# Tracing a minibinder's interface with FlhC

The target was the transcriptional activator FlhC from Nitrosomonas, possibly a single domain of it, and the binder was an 81-residue miniprotein. All structures and binding effects here were predicted, not measured, and could be mistaken.

Target sequence: MVATRELEKLNLAFDLLNAGLRISFVNEETLIDKRTLRLWWKEKHGRPLSKGRRLNSIQGFIKSYEIAANLSAFISLHKHLYGSDFSIKMLYRIWKEYQLTCGDLDINIAYLSLRDIRRGTVCLSYCNCCKIDFVYDAANRYTSRCPFCKNPVIKN

Starting binder: NALKILLAQLPVFVLHIKGYTKKKRKRFKRMEEYIRSVKLTKEEKEEVKKALKRYIAEYEHDKKHKELVKFLRKLIKILEE

Modelled complex:
């Protein structure tokens, strides 16, 4: 007999794959092996699971102020609702909510943004002018300033 | 909590419209659809209207933001339906 928690985990893994989350991330977060995920996908959809984009961090993705602004909005929404907590179920839920108000977001970028905040490889800074948190990394020109007003970080 | 999400998203929405006009009409449509679909109590609607009125007051005399102000007033009317 399959426990209710195991069925919920399988359904969540399916939802994440359908949302486009990379199989390696689904495997890592649900512990369902990749072979099972690939077979289930092919059986369900009649075609093999396609390869995703090969981004390993959000720093390489942030190539404009608009992208920086979109990621800052996503991370701020997560922080507002969940603080520093993370689960793959929270990711799926907030990713859906973000898209209702802010537009399309690649779920892999959403995953990596929260992971990189948790790891400390990027930070949140605060813009006093816009009254909003933004993704900050001094080494990236699009995240060394507030992406909404483009004013530099005030270091008082 | 729908109120908490909406109040967190309003400042970001306003900032996106101010700084990134490329998808402005899509952002207007998306926000309008969200407001029409969200289930808020009478008290929650008043909180959202109060927040919208603060943004309107901030920008109503700025000709650069006439479309934003017009849209925010439309959202208030929708919440009053």
């Amino acid at each position: 007999m399959v426990a209710t928690r195991e069925l919920e985990k399988l359904n969540l893994a399916f939802d994440l794959l359908n949302a486009g989350l990379r199989i390696s991330f689904v495997n890592e977060e649900t512990l369902i092996d990749k072979r099972t995920l690939r077979l289930w996908w092919k059986e369900k959809h009649g075609r093999p699971l396609s390869k995703g984009r090969r981004l390993n961090s959000i720093q390489g993705f942030i190539k404009s102020y608009e992208i920086a602004a979109n990621l800052s909005a996503f991370i701020s929404l997560h922080k507002h609702l969940y603080g520093s907590d993370f689960s793959i179920k929270m990711l799926y839920r907030i990713w859906k909510e973000y898209q209702l108000t802010c537009g399309d977001l690649d779920i892999n970028i959403a995953y990596l943004s929260l992971r990189d905040i948790r790891r400390g490889t990027v930070c949140l800074s605060y813009c006093n002018c816009c009254k909003i948190d933004f993704v900050y990394d001094a080494a990236n020109r699009y995240t060394s300033r507030c992406p909404f007003c483009k004013n530099p970080v005030i270091k008082n | 909590n729908a109120l908490k999400i909406l109040l967190a998203q309003l400042p970001v929405f306003v900032l996106h419209i101010k700084g990134y006009t490329k998808k402005k009409r899509k952002r207007f449509k998306r926000m309008e659809e969200y407001i029409r679909s969200v289930k808020l109590t009478k008290e929650e609607k008043e909180e959202v209207k109060k927040a919208l009125k603060r943004y309107i007051a901030e920008y109503e005399h700025d000709k650069k933001h006439k479309e934003l102000v017009k849209f925010l007033r439309k959202l208030i009317k929708i919440l009053e339906e």

The binder's first helix lay along a helical face of the target. Binder Lys4, Ile5, Ala8, Gln9 and Val12 covered a stretch that included target Ala73, Leu77, His80 and Leu81, while binder Leu15 and His16 reached target Phe148. In the following loop, binder Tyr20 sat by target Tyr65. From the second helix, binder Arg27 hydrogen-bonded to target Asn70, and binder Arg30 and Tyr34 flanked target Thr101.

Each trial mutated the binder and compared the result with the parent, the best design up to that point.

## Trial 1: Y34F

Binder Tyr34, in the second helix, rested on target Leu100 and Thr101. Per the model, binding after Y34F moved downward from the parent. Phenylalanine kept those contacts and binder Arg30 gained a salt bridge to target Asp104, but binder Ile5 and His16 lost some packing. The missing hydroxyl may have mattered, though the contacts did not show how.

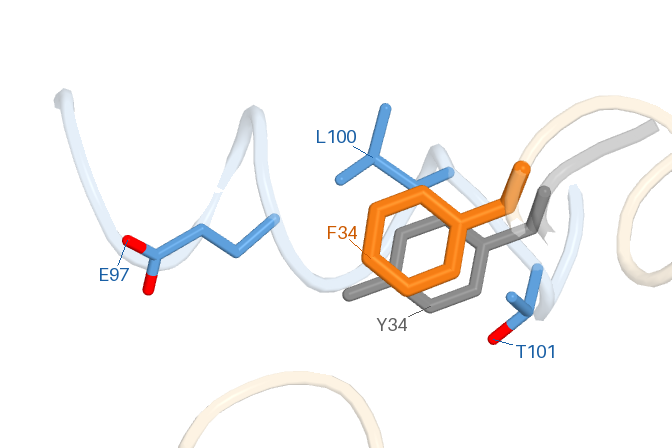
Y34F beside target Glu97, Leu100 and Thr101, with the old side chain gray, the new one orange and target residues blue. The close-ups each come from a single predicted structure, whose polar contacts are dashed; a bond that most other predictions lack is treated as absent in the text.

## Trial 2: R30F

Binder Arg30 lay against target Thr101 and Gly103. From what the model said, R30F likely diminished binding greatly. The ring kept both contacts and added target Cys102. A flexible, positive side chain probably suited this spot near the acidic target Asp104 better than a rigid, nonpolar one.

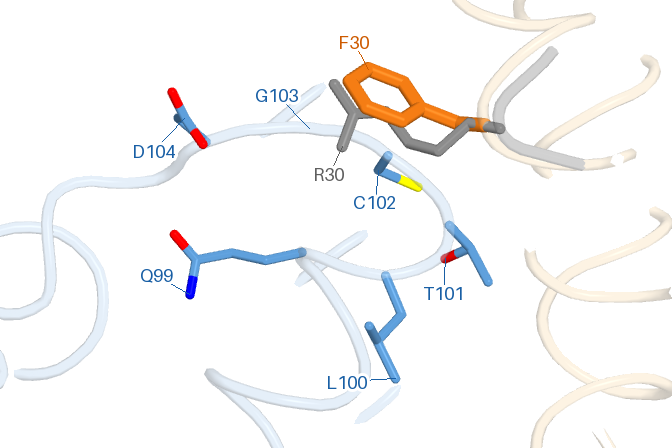
R30F with target residues Gln99 through Asp104.

## Trial 3: H16I/R27W

Binder His16 touched target Ala69, Asn70 and Phe148, and binder Arg27 hydrogen-bonded to that same asparagine. For H16I/R27W, the predicted consequence was much worse binding. Isoleucine retained only target Ala69, while tryptophan lay across target Thr101 through Asp104. Both links to target Asn70 were gone, a plausible cost that could not be assigned to either mutation alone.

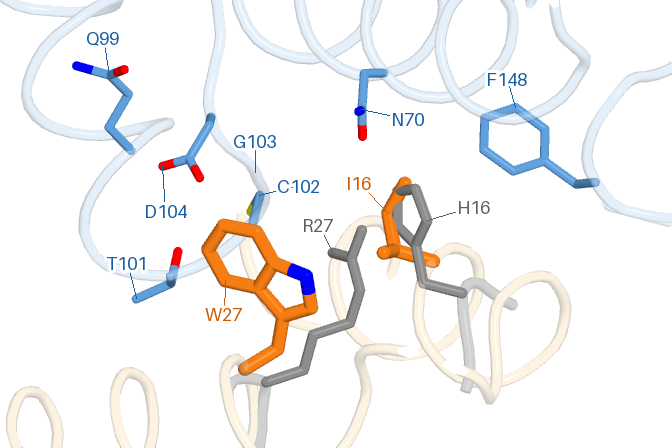
H16I/R27W with target Asn70, Thr101, Cys102, Asp104 and Phe148.

## Trial 4: R30H/Y34R

Binder Arg30 and Tyr34, a helical turn apart, together covered target Leu100, Thr101 and Gly103. The model marked R30H/Y34R as probably a far worse binder. It could not place the variant reliably, so there were no new contacts to read. Shortening one side chain while putting a charge on the other may have unseated the second helix.

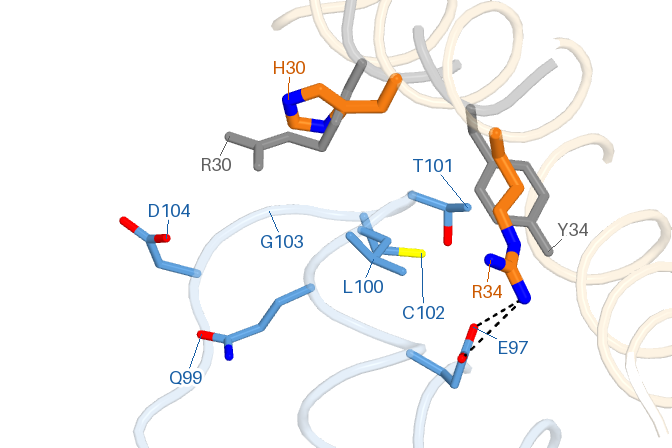
R30H/Y34R near target Glu97, Leu100, Thr101 and Asp104.

## Trial 5: K4T/Y34W

Binder Lys4, early in the first helix, leaned on target Leu81, and binder Tyr34 on target Leu100 and Thr101. Binding was modelled for K4T/Y34W, which hurt it severely. No dependable arrangement emerged. Threonine has less reach than lysine and tryptophan needs more room than tyrosine, so either could have been responsible.

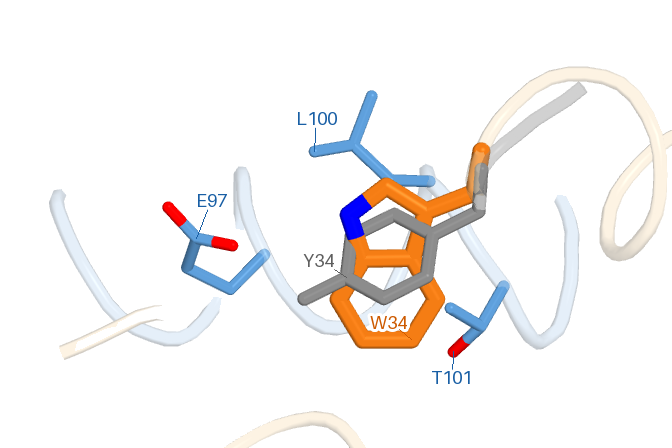
Y34W beside target Glu97, Leu100 and Thr101.

## Trial 6: V12A/L15K

Binder Val12 contacted target Ala73, and binder Leu15 met a nonpolar patch of target Cys130, Ile132 and Phe148. Per the model, binding after V12A/L15K fell far below the parent's. The binder's position became uncertain. A long, charged side chain against that patch was one possible cause, and lost packing at position 12 another.

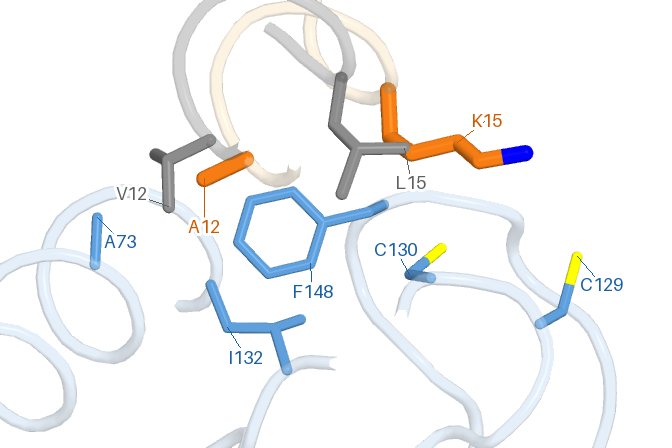
V12A/L15K with target Ala73, Cys130, Ile132 and Phe148.

## Trial 7: L15F/K22R

Binder Leu15 sat on target Cys130, Ile132 and Phe148, whereas binder Lys22, in the loop, had no consistent partner. The model indicated that L15F/K22R likely weakened binding a great deal. The docking was again unresolved. Crowding by the larger ring seemed likelier than harm from the conservative loop mutation, but the two were not separated.

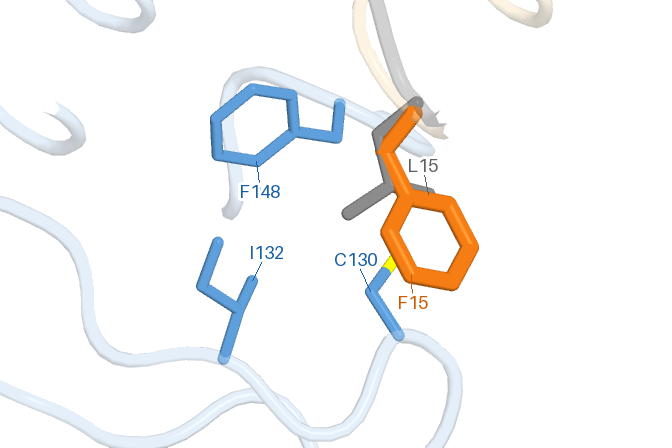
L15F beside target Cys130, Ile132 and Phe148.

## Trial 8: K4T/R30H

Binder Lys4 touched target Leu81, and binder Arg30 touched target Thr101 and Gly103. With K4T/R30H, predicted binding worsened sharply, and the model settled on no trustworthy complex. Histidine lacks arginine's length and reliable charge, which may have mattered near target Asp104. Neither mutation was tried alone, however.

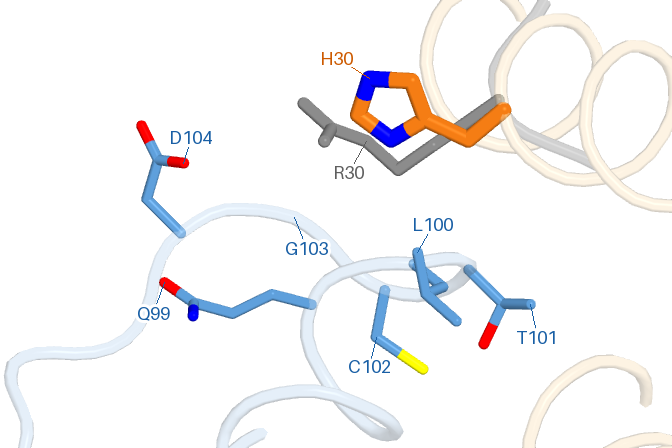
R30H with target residues Gln99 through Asp104.

## Trial 9: N1Q/Q9R

Binder Asn1 only grazed target Arg93, while binder Gln9, in the first helix, lay on target Leu77 and Thr101. N1Q/Q9R came out as probably a worse binder. Position 1 remained peripheral. Binder Arg9 added packing on target Glu97 and Tyr98 and hydrogen bonds to target Thr101 and the Glu97 backbone, while binder His16 traded some packing for a hydrogen bond. The richer contacts did not explain the decline.

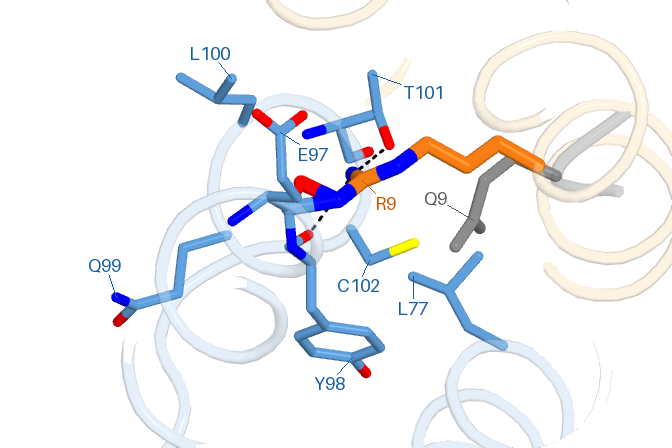
Q9R with target Leu77, Glu97, Tyr98 and Thr101.

## Trial 10: Y34T

Binder Tyr34 covered target Leu100 and Thr101. When evaluated, Y34T hurt predicted binding badly and left the binder without a well-defined placement. Threonine has a hydroxyl but cannot reach as far as a ring. Together with the smaller loss from phenylalanine, this suggested that both tyrosine's ring and its polar tip were useful.

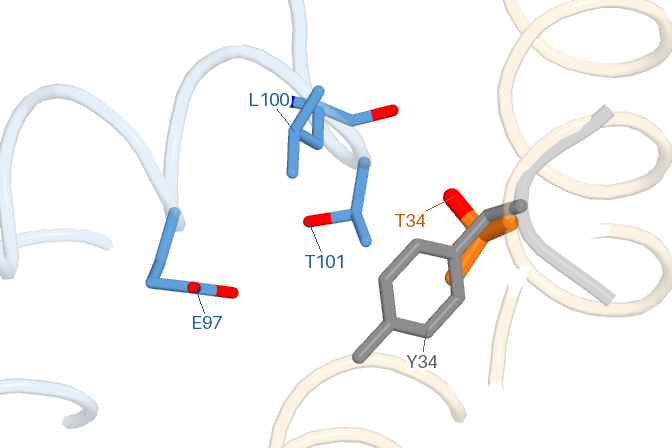
Y34T laid onto the earlier design's pose, beside target Glu97, Leu100 and Thr101.

## Trial 11: L15A

Binder Leu15, late in the first helix, pressed on target Cys130, Ile132 and Phe148. Per the model, binding after L15A moved upward, and this variant became the parent. Alanine still touched target Ile132 and Phe148. Binder Lys18 gained a hydrogen bond to the target Cys129 backbone, binder Tyr34 one to target Glu97, and binder Glu58 a salt bridge to target Lys131. A smaller side chain probably let the binder settle closer, consistent with the poor showing of the lysine and phenylalanine variants.

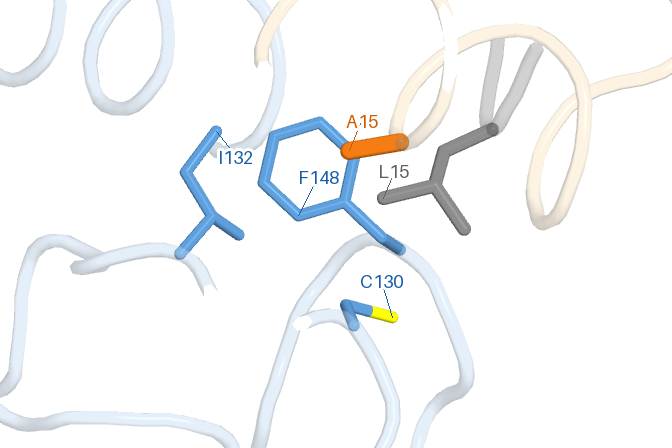
L15A beside target Cys130, Ile132 and Phe148.

## Trial 12: R30F

In the new parent, binder Arg30 stretched along target Leu100 through Gly103. From what the model said, R30F likely diminished binding greatly here too. Phenylalanine touched only target Thr101, and binder Met31 lost its contact with that residue. The ring apparently could not follow this surface as arginine did.

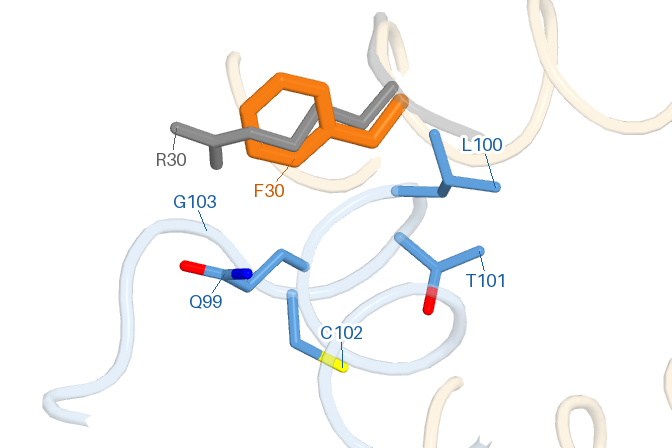
R30F with target residues Gln99 through Gly103.

## Trial 13: P11K/Y59L

Binder Pro11, within the first helix, brushed target His80 and Ile132, and binder Tyr59, in the third, skimmed target Cys129. For P11K/Y59L, predicted binding improved, and both mutations were carried forward. Binder Lys11 hydrogen-bonded to the target Lys131 backbone, while binder Leu59 made no lasting contact. Binder Val12 also reached target Leu77. Removing a proline may have regularized the helix, but neither mutation could be credited alone.

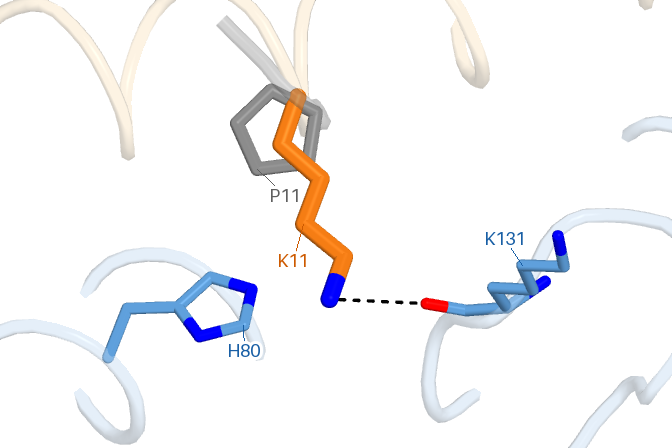
P11K near target His80 and Lys131.

## Trial 14: H16L

Binder His16 now packed against target Ala69, Asn70, Ala73 and Phe148, with a hydrogen bond to Asn70. The model rated H16L as probably a better binder, and it became the parent. Leucine touched target Ala69, Asn70 and Cys102. Binder Arg27 hydrogen-bonded to target Asn70 and the Cys102 backbone, and binder Arg30 formed a salt bridge with target Asp104, although binder Gln9 lost some contacts.

Leucine plausibly suited the largely nonpolar recess while arginine satisfied the asparagine. The earlier isoleucine variant had differed both in its branching and in lacking that arginine.

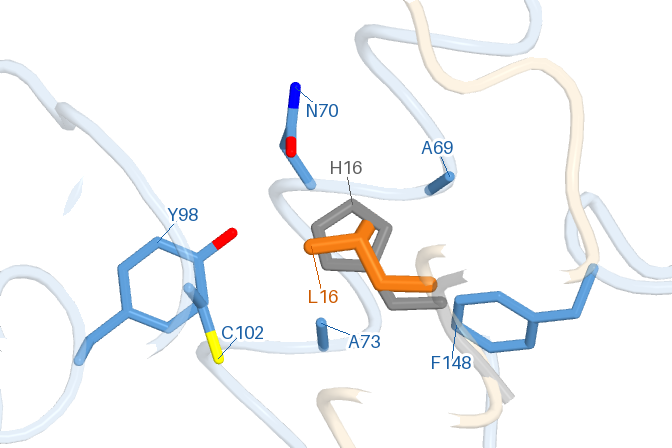
H16L with target Ala69, Asn70, Ala73, Cys102 and Phe148.

## Trial 15: L16Y

Binder Leu16 nestled among target Ala69, Asn70 and Cys102. Binding was modelled for L16Y, which hurt it severely. Tyrosine exchanged target Cys102 for Phe148, and binder Ile5, Gln9 and Val12 each lost a contact, though others appeared. The large ring probably shifted the first helix, suggesting that the recess had limited room.

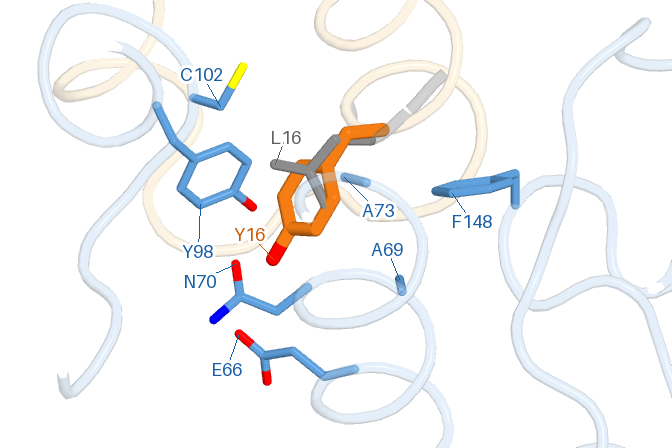
L16Y with target Ala69, Asn70, Cys102 and Phe148.

## Trial 16: Y20N

Binder Tyr20, in the loop, lay against target Tyr65 and Lys150. Per the model, binding after Y20N moved neither up nor down appreciably, and the parent was retained. Asparagine touched target Glu66 instead, and the binder Gly19 backbone gained a hydrogen bond to target Lys150. The ring seemed dispensable, or its loss was offset.

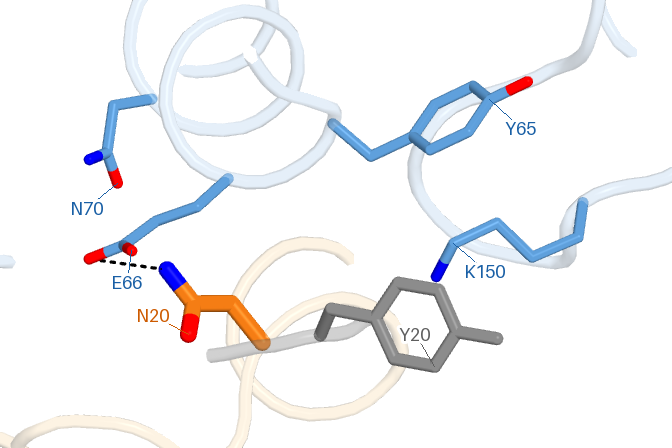
Y20N with target Tyr65, Glu66 and Lys150.

## Trial 17: V12I

Binder Val12 sat among target Ala73, Ser76, Leu77 and Ile132. The model indicated that V12I likely diminished binding. Isoleucine kept those neighbors and added target Cys102, but binder Ala15 lost contact with target Ile132. The extra carbon may have propped the helix away from an already filled site.

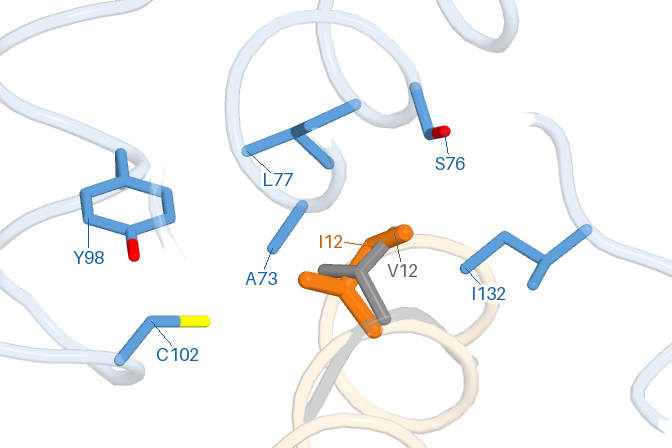
V12I with target Ala73, Ser76, Leu77, Cys102 and Ile132.

## Trial 18: F13D/Y20P

Binder Phe13 lightly touched target Thr101 and Cys102, and binder Tyr20 rested on target Tyr65 and Lys150. With F13D/Y20P, predicted binding worsened sharply. Aspartate contacted target Thr101, and proline target Tyr65, Glu66 and Ala69. Binder Val12 left target Ser76, and binder Gly19 lost its backbone hydrogen bond with target Phe148. Proline may have distorted the loop, or aspartate may have been costly in a partly buried position.

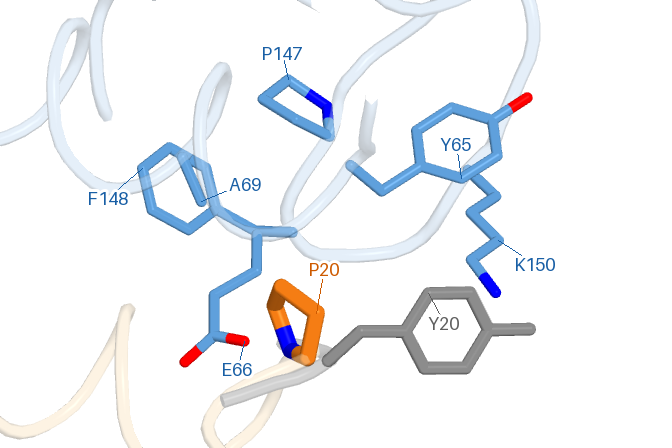
Y20P with target Tyr65, Glu66, Ala69 and Phe148.

## Trial 19: G19A/Y20N

Binder Gly19 shared a backbone hydrogen bond with target Phe148, and binder Tyr20 touched target Tyr65 and Lys150. G19A/Y20N came out as probably a neutral change and was not kept. Alanine packed against target Phe148, asparagine had no regular partner, and binder Thr21 met target Glu66. The loop appeared able to absorb modest changes by rearranging its contacts.

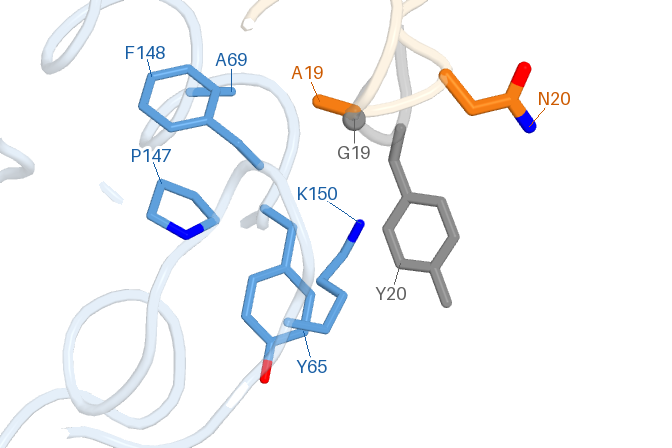
G19A/Y20N with target Tyr65, Phe148 and Lys150.

## What this target wants from a binder

The best design came from trial 14. It carried P11K/L15A/H16L/Y59L and was predicted to bind far better than the starting design, with a confidently modelled interface.

Final binder: NALKILLAQLKVFVALIKGYTKKKRKRFKRMEEYIRSVKLTKEEKEEVKKALKRYIAELEHDKKHKELVKFLRKLIKILEE

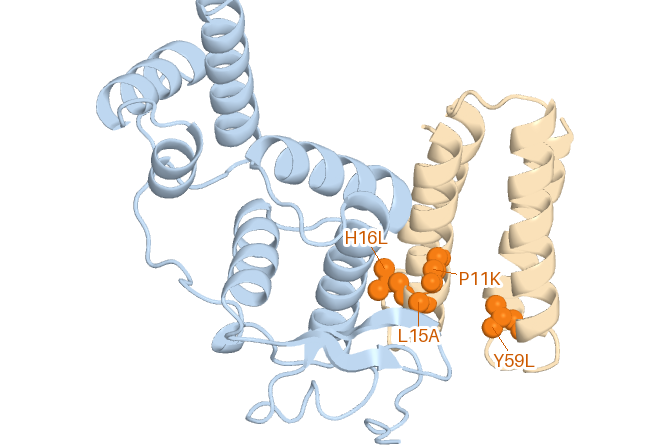
The whole final complex, with the target pale blue, the binder pale orange and side chains that differ from the start as orange spheres.

Along the binder's first helix, the predictions favored closely fitted nonpolar side chains: valine at 12 against target Ala73 and Leu77, alanine at 15 against target Ile132 and Phe148, and leucine at 16 between target Ala69 and Cys102. Binder Lys4, Ile5, Ala8 and Gln9 extended this face toward target Leu81 and Glu97. Lysine at 11 reached the target Lys131 backbone, though its benefit was seen only together with Y59L.

On the second helix, the predictions favored long side chains with polar ends. Binder Arg27 linked target Glu66, Asn70 and the Cys102 backbone, binder Arg30 ran past target Thr101 to pair with Asp104, and binder Tyr34 covered target Leu100 and Thr101. Loop positions 19 and 20 were more forgiving, accepting alanine and asparagine.

The predictions argued against extra bulk at binder positions 12, 15 and 16, and against replacing binder Arg30 or Tyr34. Variants with tryptophan at 27, or with aspartate at 13 plus proline at 20, also fared poorly, though the individual causes remained unresolved. Added contacts often accompanied weaker predicted binding, so a good fit appeared to matter more than a larger side chain.